Substitutions in an antibody Fv against a KTSC domain-containing protein

The target was a KTSC domain-containing protein from Gammaproteobacteria: MTKYRNLNGNSSVAGYEITPYHIDIVFNDNSLYRYDYGVTGQSHVETMKSLALRGWGLCSYIQRFVKKKYAAKSKYLSI

The starting Fv, numbered sequentially along each chain, was: VH: EVQLVESGGGLVQPGGSLRLSCAASGFTFSTYIMHWVRQAPGKGLEWVAEFFLLIDLAYYADSVKGRFTISADTSKNTAYLQMNSLRAEDTAVYYCAREHPDPGTGFLTLFVDYWGQGTLVTVSS VL: DIQMTQSPSSLSASVGDRVTITCRASQSILYYLAWYQQKPGKAPKLLIYSTSILYSGVPSRFSGSRSGTDFTLTISSLQPEDFATYYCQQLLSGPFTFGQGTKVEIK

Structure prediction before any mutation:
């Protein structure tokens, strides 16, 4: 899991993992969400990958466009 | 045809203010991450800010943070750079530029493909 | 912040020469590196993105490569229209810094 840079300083996103067809997001409360091409949509997933890498705007995007469009929700069990 | 046109440059005294415009045509401005880049006369390129209007957020270089503010009028497909507390070192040609791919195209390849022609800002007593 | 150190700052070359320009990143930027060409009084023009991919319409004499944090722009056979200033830019994360530029002049 890659640490989210949080360049604006106010995001609840802690980390992410990018694969070709989905992005997994870990929030500060240790919740884990999967956003994939099938449920979330390719356009949204690719936008989220871009924002994750640049380190700002990801949480705002999730809340505005994909808040309920996750493919899976679970608890992140850190290694 | 993709086109970006900057305007609003001119001569201003130190401590003054100026508002630049970036008018876009041939694409929907708000779906792209956009950049402001400047170039002092005879100098290299300096990144100033990026912004993504779809989420109404911007991120600024430290040299301009707190003095420059980005806004937009999506109905006019136009972004604005409000420049306050101007200094001699802000003298530059200011470009707006589009980052590609747009965030929805499915390819994670980041690059700036279209630039405006620039607008000159001169900060001088 | 990620610093981009570009070398040389200028060079002189003849038409037909092989020209090599380098950029070094102060930390890993993976493949997120673009090259631009700028002629006097004009806006920059994208040449190469993602280290080595030619932008549409760019001649095949331009190529890009990477070794770790060192990136190279190569012009295999310099043409008269290639005399310009060249910039690299990292696009991994903000601030998206540029190299200081390399001016390619006619010998």
């Amino acid at each position: 899991m890659t640490k989210y840079r949080n360049l604006n300083g106010n995001s609840s996103v802690a980390g992410y993992e990018i694969t070709p067809y989905h992005i997994d997001i870990v929030f500060n409360d240790n919740s884990l969400y999967r956003y994939d091409y099938g449920v979330t949509g390719q356009s949204h997933v690719e936008t989220m990958k871009s924002l994750a890498l640049r380190g700002w705007g990801l949480c705002s995007y999730i809340q505005r466009f994909v808040k309920k469009k996750y493919a899976a929700k679970s608890k992140y069990l850190s290694i | 045809e993709v086109q970006l046109v900057e305007s609003g440059g001119g001569l201003v005294q130190p401590g003054g203010s100026l508002r630049l415009s970036c008018a876009a045509s041939g694409f929907t401005f708000s779906t792209y991450i956009m950049h402001w880049v400047r170039q002092a006369p005879g100098k290299g390129l300096e990144w100033v800010a990026e912004f993504f209007l779809l989420i109404d957020l911007a991120y600024y270089a430290d040299s301009v943070k707190g003095r420059f503010t980005i806004s937009a009028d999506t109905s006019k497909n136009t972004a604005y750079l409000q420049m306050n507390s101007l200094r001699a070192e802000d003298t530059a040609v200011y470009y707006c530029a589009r980052e590609h791919p747009d965030p929805g195209t499915g390819f994670l390849t980041l690059f700036v493909d279209y630039w405006g022609q620039g607008t000159l800002v001169t900060v001088s007593s | 912040d990620i610093q981009m150190t570009q070398s040389p700052s200028s060079l002189s070359a003849s038409v037909g020469d092989r020209v090599t320009i380098t950029c070094r990143a102060s930390q890993s930027i993976l493949y997120y590196l673009a090259w631009y060409q700028q002629k006097p009084g004009k806006a920059p023009k994208l040449l190469i993105y993602s280290t080595s991919i030619l932008y549409s319409g760019v001649p095949s004499r331009f190529s890009g490569s990477r070794s770790g944090t060192d990136f190279t722009l190569t012009i295999s056979s310099l043409q008269p229209e290639d005399f310009a200033t060249y910039y690299c830019q990292q696009l991994l994360s903000g601030p998206f810094t540029f190299g200081q530029g390399t001016k390619v002049e006619i010998k």

All structures and outcomes here were predicted by computer, and no binding was measured.

The first mutant carried heavy I33F and ranked worse than its parent, the starting design. Heavy Ile33, in CDR-H1, had rested against target Arg54. With phenylalanine there, the complex could not be modelled reliably, perhaps because the ring was too bulky for that space. The substitution was dropped.

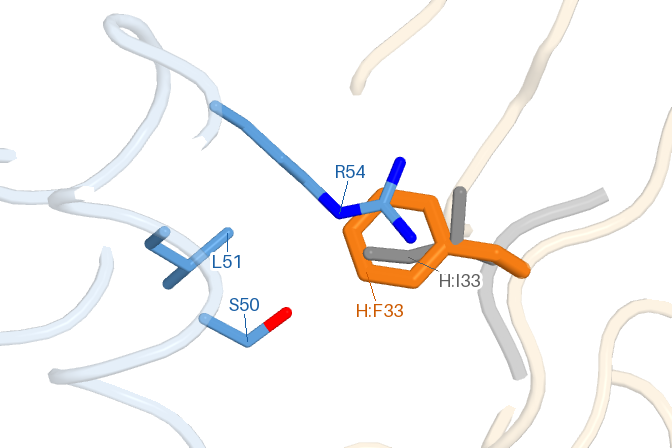
Heavy I33F near target Ser50, Leu51 and Arg54, with the old side chain in gray, the new one in orange and target residues in blue. Throughout, dashed lines are the polar contacts of just the one model drawn; the text counts only contacts that most of the models share.

Heavy A58S, in CDR-H2, had a strongly negative predicted effect. The alanine had only grazed target Asn8 and Trp56, yet adding a hydroxyl left the binding mode uncertain. Such light contacts did not explain so large a loss, and alanine stayed.

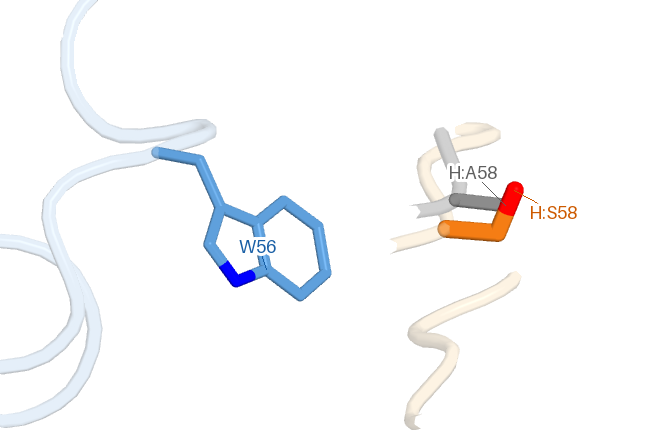
Heavy A58S beside target Trp56.

With light G94S, in CDR-L3, predicted affinity rose. Serine kept the glycine's backbone hydrogen bond to target Arg5 and added hydrogen bonds to target Trp56 and, backbone to backbone, target Arg54. Nearby, light Ser93 gave up its packing against target Arg5 but bonded to the backbone of target Leu53 and Arg54, and light Tyr32 settled against that leucine. Heavy Glu50 lost its hydrogen bond to target Trp56. A small polar side chain seemed to seat the loop better, and this mutant became the parent.

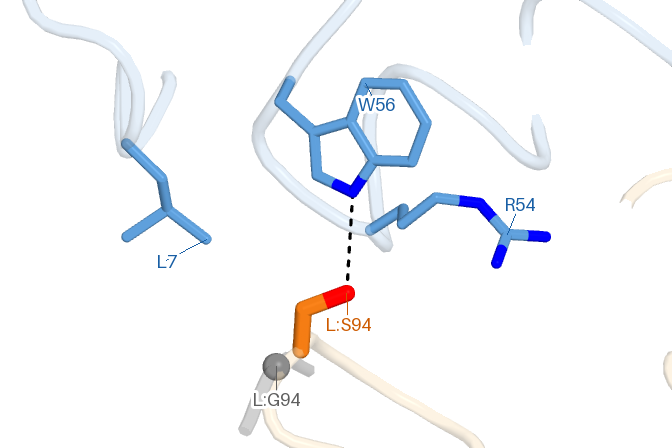
Light G94S with target Leu7, Arg54 and Trp56.

Light S94M was predicted to bind much more weakly. The serine's bonds to target Arg5, Arg54 and Trp56 gave way to a complex with no dependable placement. Methionine lacks the hydroxyl and was probably too long for a site that accepted glycine and serine. Serine was retained.

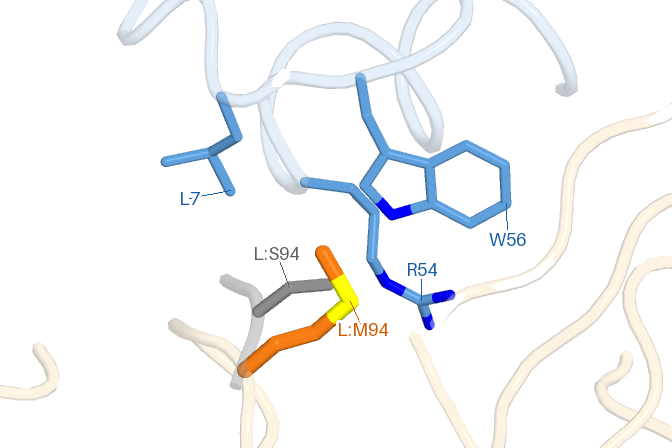
Light S94M with target Leu7, Arg54 and Trp56.

Next door, light S93A ranked about level with the parent. Hydrogen bonds to target Arg5 and the backbone of target Leu53 and Arg54 dwindled to faint contacts, so they apparently contributed little on balance. The parent was unchanged.

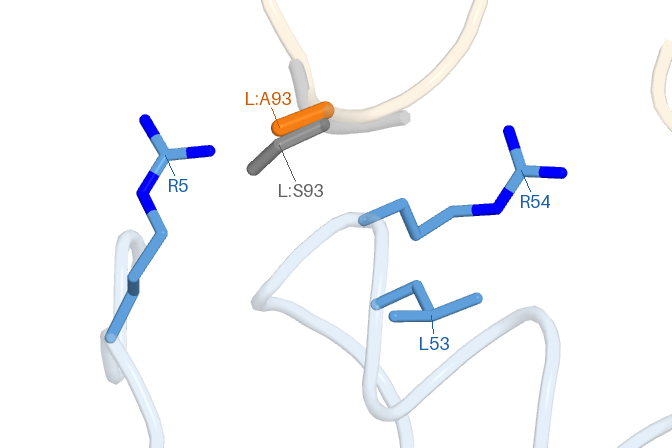
Light S93A near target Arg5, Leu53 and Arg54.

Pairing heavy G106R with light Y32I made predicted affinity fall sharply. Heavy Gly106, in CDR-H3, had bonded through its backbone to target Tyr37, while light Tyr32, in CDR-L1, had covered target Leu53. The mutant could not be positioned with confidence. Crowding by the arginine or loss of the aromatic ring could have been responsible, and neither substitution was kept.

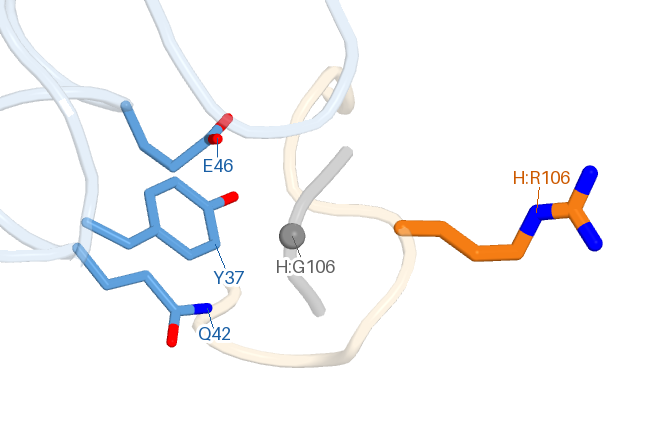
Heavy G106R, laid onto the parent's pose, near target Tyr37, Gln42 and Glu46.

A mutant combining heavy L57V, A58P, F107R and L108P ranked worse. In CDR-H2, Val57 lay against target Trp56 as leucine had, and Pro58 gained a backbone hydrogen bond to target Asn8. In CDR-H3, Arg107 replaced a glancing contact with a backbone hydrogen bond to target Glu46, and Pro108 kept the contacts with target Lys49 and Leu53 while adding target Ser50. Heavy Ile55 also reached target Phe65. These gains did not explain the decline, though the prolines may have strained their loops. The set was discarded.

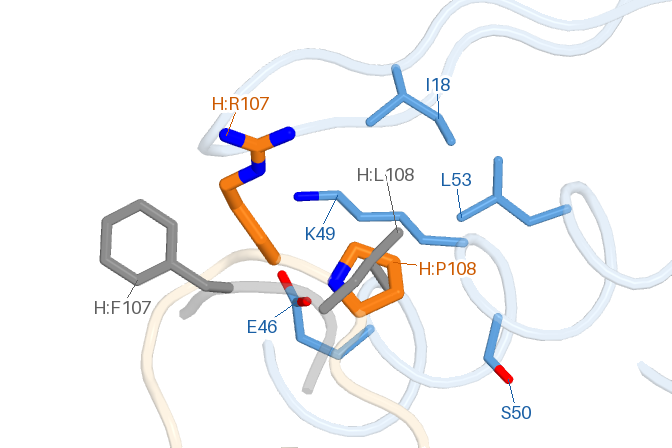
Heavy L108P and F107R near target Glu46, Lys49, Ser50 and Leu53.

For heavy E99D with light L92Q, the predicted effect was strongly negative. Heavy Glu99, in CDR-H3, had formed a salt bridge with target Arg54, and light Leu92, in CDR-L3, had leaned on target Leu53. No trustworthy complex emerged. Aspartate keeps the charge but shortens the reach, and glutamine makes a hydrophobic contact polar, so either might have hurt. Both were rejected.

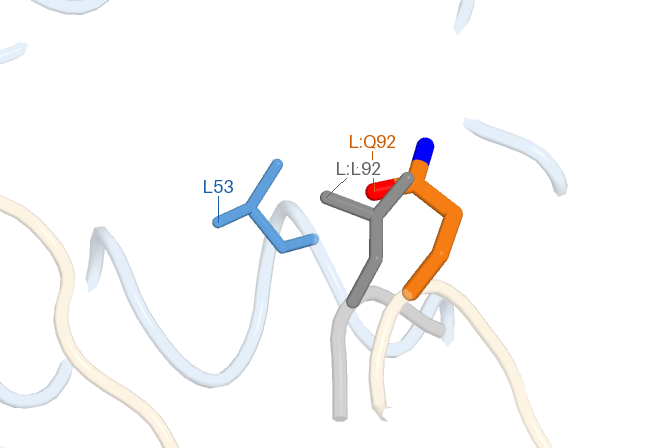
Light L92Q beside target Leu53.

Heavy F107S left predicted affinity essentially unchanged. Phenylalanine and serine alike only brushed target Glu46, suggesting that the ring did little for the interface. The parent kept phenylalanine.

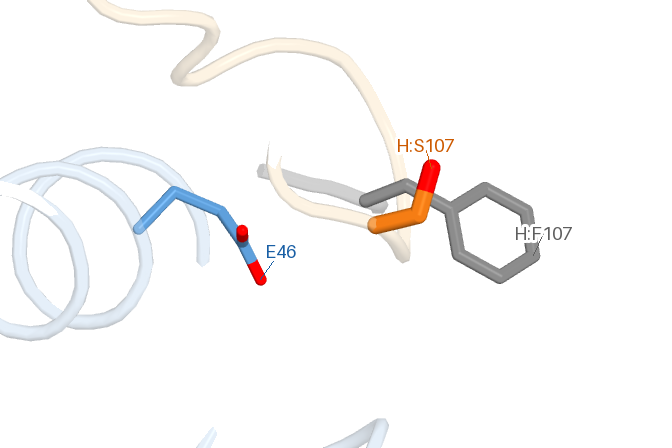
Heavy F107S beside target Glu46.

The heavy A58W mutant ranked far worse. Where alanine had skimmed target Asn8 and Trp56, tryptophan left the antibody without a well-defined placement. Together with the serine result, this suggested that the position tolerated little beyond a methyl group. Alanine again stayed.

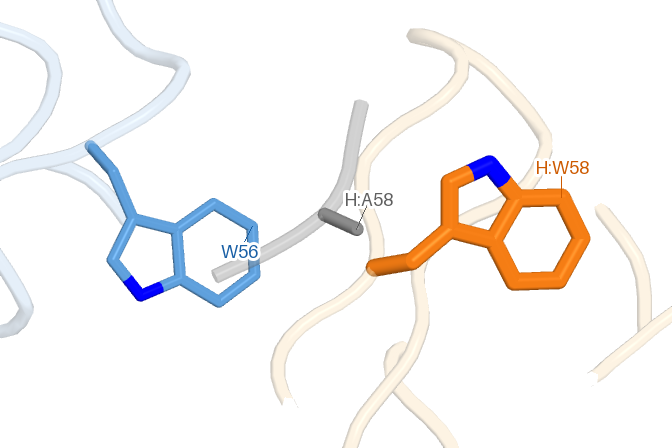
Heavy A58W beside target Trp56.

Heavy F51I, in CDR-H2, was predicted to bind more weakly. The phenylalanine had made only marginal contact with target Trp56, and isoleucine made no consistent target contact. That small difference hardly explained the result; the ring may instead have supported the loop from within. It was left in place.

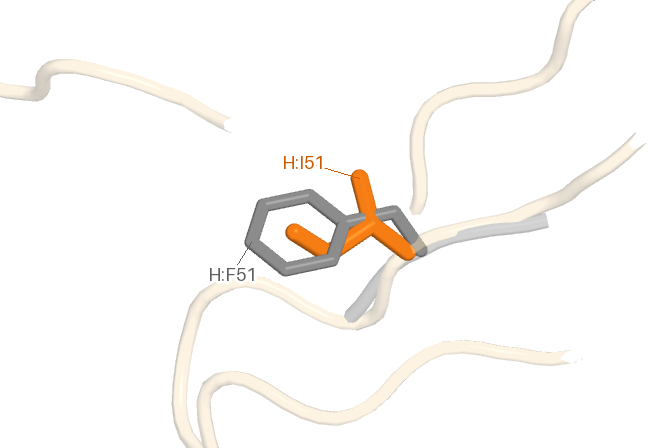
Heavy F51I, with no target residue close enough to be drawn.

Heavy L57E, A58G and P103A, together with light S93A, had a positive predicted effect. Heavy Glu57 still lay against target Trp56, but could also do what leucine could not, forming hydrogen bonds with target Asn8, Ser60 and the backbone of Gly57. Heavy Gly58 gained a backbone bond to target Asn8, and heavy Glu50 recovered its bond to target Trp56. Heavy Ala103, in CDR-H3, just reached target Gln42, where proline had had no stable contact. Light Ala93 again gave up the serine's bonds. The new polar network around CDR-H2 was a plausible cause, although no single substitution could be credited. All four passed into the new parent.

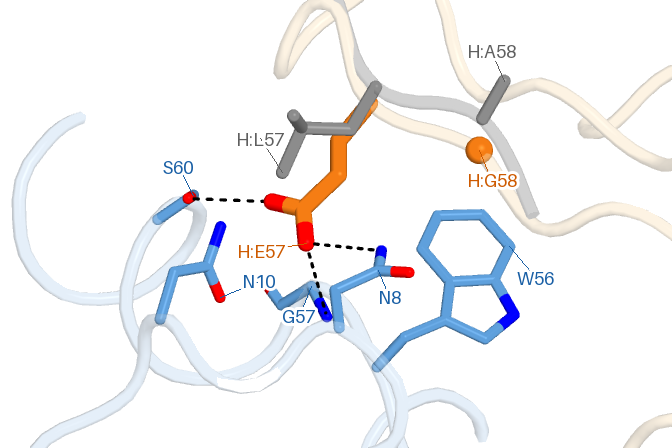
Heavy L57E and A58G among target Asn8, Asn10, Trp56, Gly57 and Ser60.

Predicted affinity fell steeply with heavy L54D, in CDR-H2. Leucine had nestled against target Phe65 while its backbone bonded to target Arg64, whereas the aspartate mutant gave no reliable binding mode. A short, charged side chain was probably a poor partner for that aromatic surface, and leucine stayed.

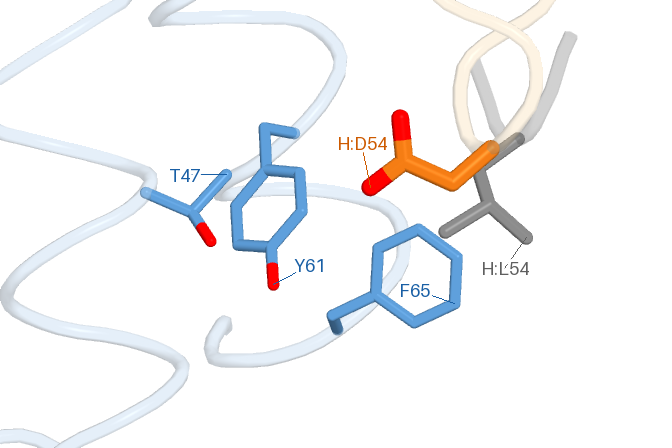
Heavy L54D, laid onto the parent's pose, near target Thr47, Tyr61 and Phe65.

Heavy P101K with heavy T105G ranked better. Neither of the old CDR-H3 residues had touched the target consistently. Lys101 now stretched along target Glu46 and Thr47 and hydrogen-bonded to the threonine, while the backbone of Gly105 bonded to target Tyr21. Lysine's reach, its charge near a glutamate and glycine's flexibility may each have helped. The pair was carried forward as the parent.

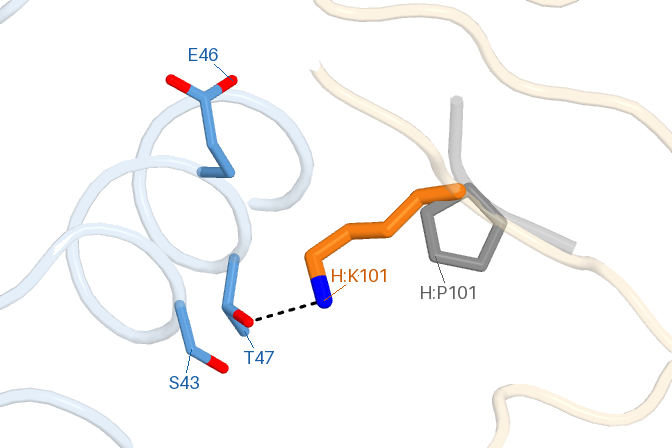
Heavy P101K near target Ser43, Glu46 and Thr47.

The combination of heavy F51M, Y59K, G105S and L110E was predicted to bind far more weakly. Met51 lost the slight contact with target Trp56, while Lys59 lay against target Leu7 and Trp56 as tyrosine had. Ser105 met target Glu46 in place of the glycine's bond to target Tyr21. Glu110, in CDR-H3, pressed against target Arg54, which leucine had only grazed, and heavy Phe107 and Leu108 made new contacts with target Ser50. However, light Ser94 lost its hydrogen bonds to target Arg5, Arg54 and Trp56. That disruption in the other chain may have outweighed the gains, and the set was dropped.

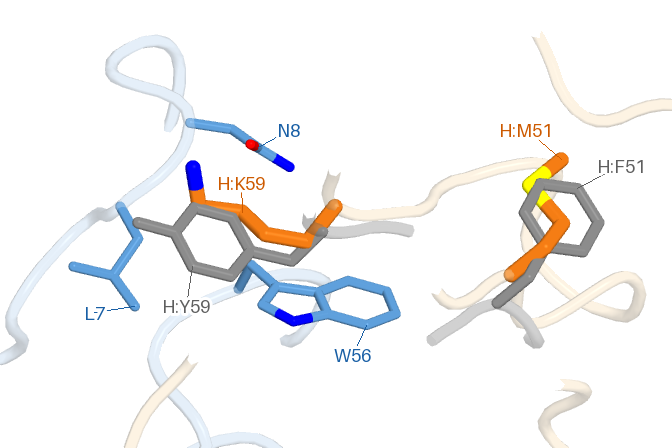
Heavy Y59K and F51M near target Leu7, Asn8 and Trp56.

Heavy L108P with light Y32D ranked far below the parent. Heavy Leu108 had rested on target Lys49 and Ser50, and light Tyr32 on target Leu53; the mutant's placement was uncertain. Proline may have distorted CDR-H3, or aspartate may have suited the hydrophobic leucine poorly. Each position had now changed in two poorer mutants, but never alone. Neither substitution was adopted.

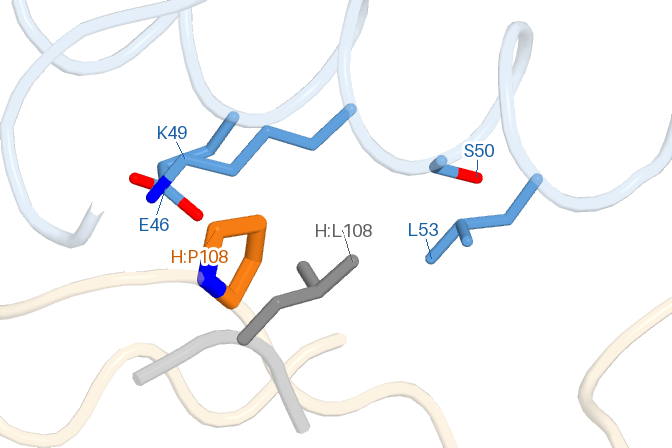
Heavy L108P, laid onto the parent's pose, near target Glu46, Lys49, Ser50 and Leu53.

Heavy L54K made little difference to the ranking. Like leucine, lysine lay against target Phe65 and bonded through its backbone to target Arg64. Its long carbon chain could presumably supply the nonpolar surface that aspartate lacked. The parent was retained.

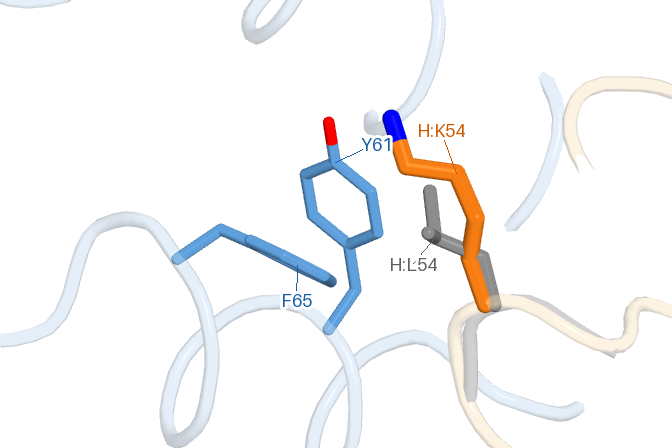
Heavy L54K near target Tyr61 and Phe65.

The best design therefore carried heavy L57E, A58G, P101K, P103A and T105G, with light S93A and G94S. It ranked far better than the start, and its interface was predicted with confidence.

Its sequence was: VH: EVQLVESGGGLVQPGGSLRLSCAASGFTFSTYIMHWVRQAPGKGLEWVAEFFLLIDEGYYADSVKGRFTISADTSKNTAYLQMNSLRAEDTAVYYCAREHKDAGGGFLTLFVDYWGQGTLVTVSS VL: DIQMTQSPSSLSASVGDRVTITCRASQSILYYLAWYQQKPGKAPKLLIYSTSILYSGVPSRFSGSRSGTDFTLTISSLQPEDFATYYCQQLLASPFTFGQGTKVEIK

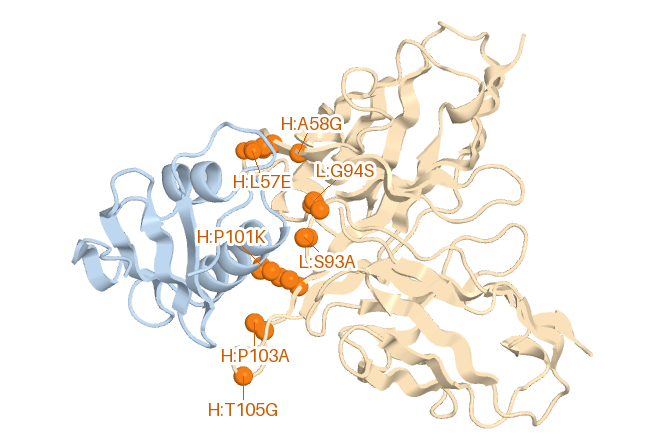
The whole final complex, with the target in pale blue, the binder in pale orange and side chains that differ from the start as orange spheres.

Overall, the predictions favored a binder that closely surrounded target Arg54 and Trp56. Heavy Glu50 and Glu99 formed salt bridges with the arginine, flanked by heavy Ile33 and light Phe96. Heavy Phe52 and Tyr59 covered the tryptophan, and a small polar residue at light 94 bonded to both target residues. Target Leu53 was met by light Tyr32 and Leu92, and target Tyr61 and Phe65 by heavy Ile55 and a side chain with ample hydrocarbon at heavy 54. Toward the edges, the favored combinations placed hydrogen-bonding side chains at heavy 57 and 101 and glycines at heavy 58 and 105. Light 93 and heavy 107 tolerated smaller residues.

The predictions disfavored added bulk at heavy 33, heavy 58 and light 94, aspartate at heavy 54, and loss of the ring at heavy 51. With less certainty, because the substitutions came in groups, they also argued against shortening heavy Glu99, putting proline at heavy 108, or replacing the light-chain residues that covered target Leu53.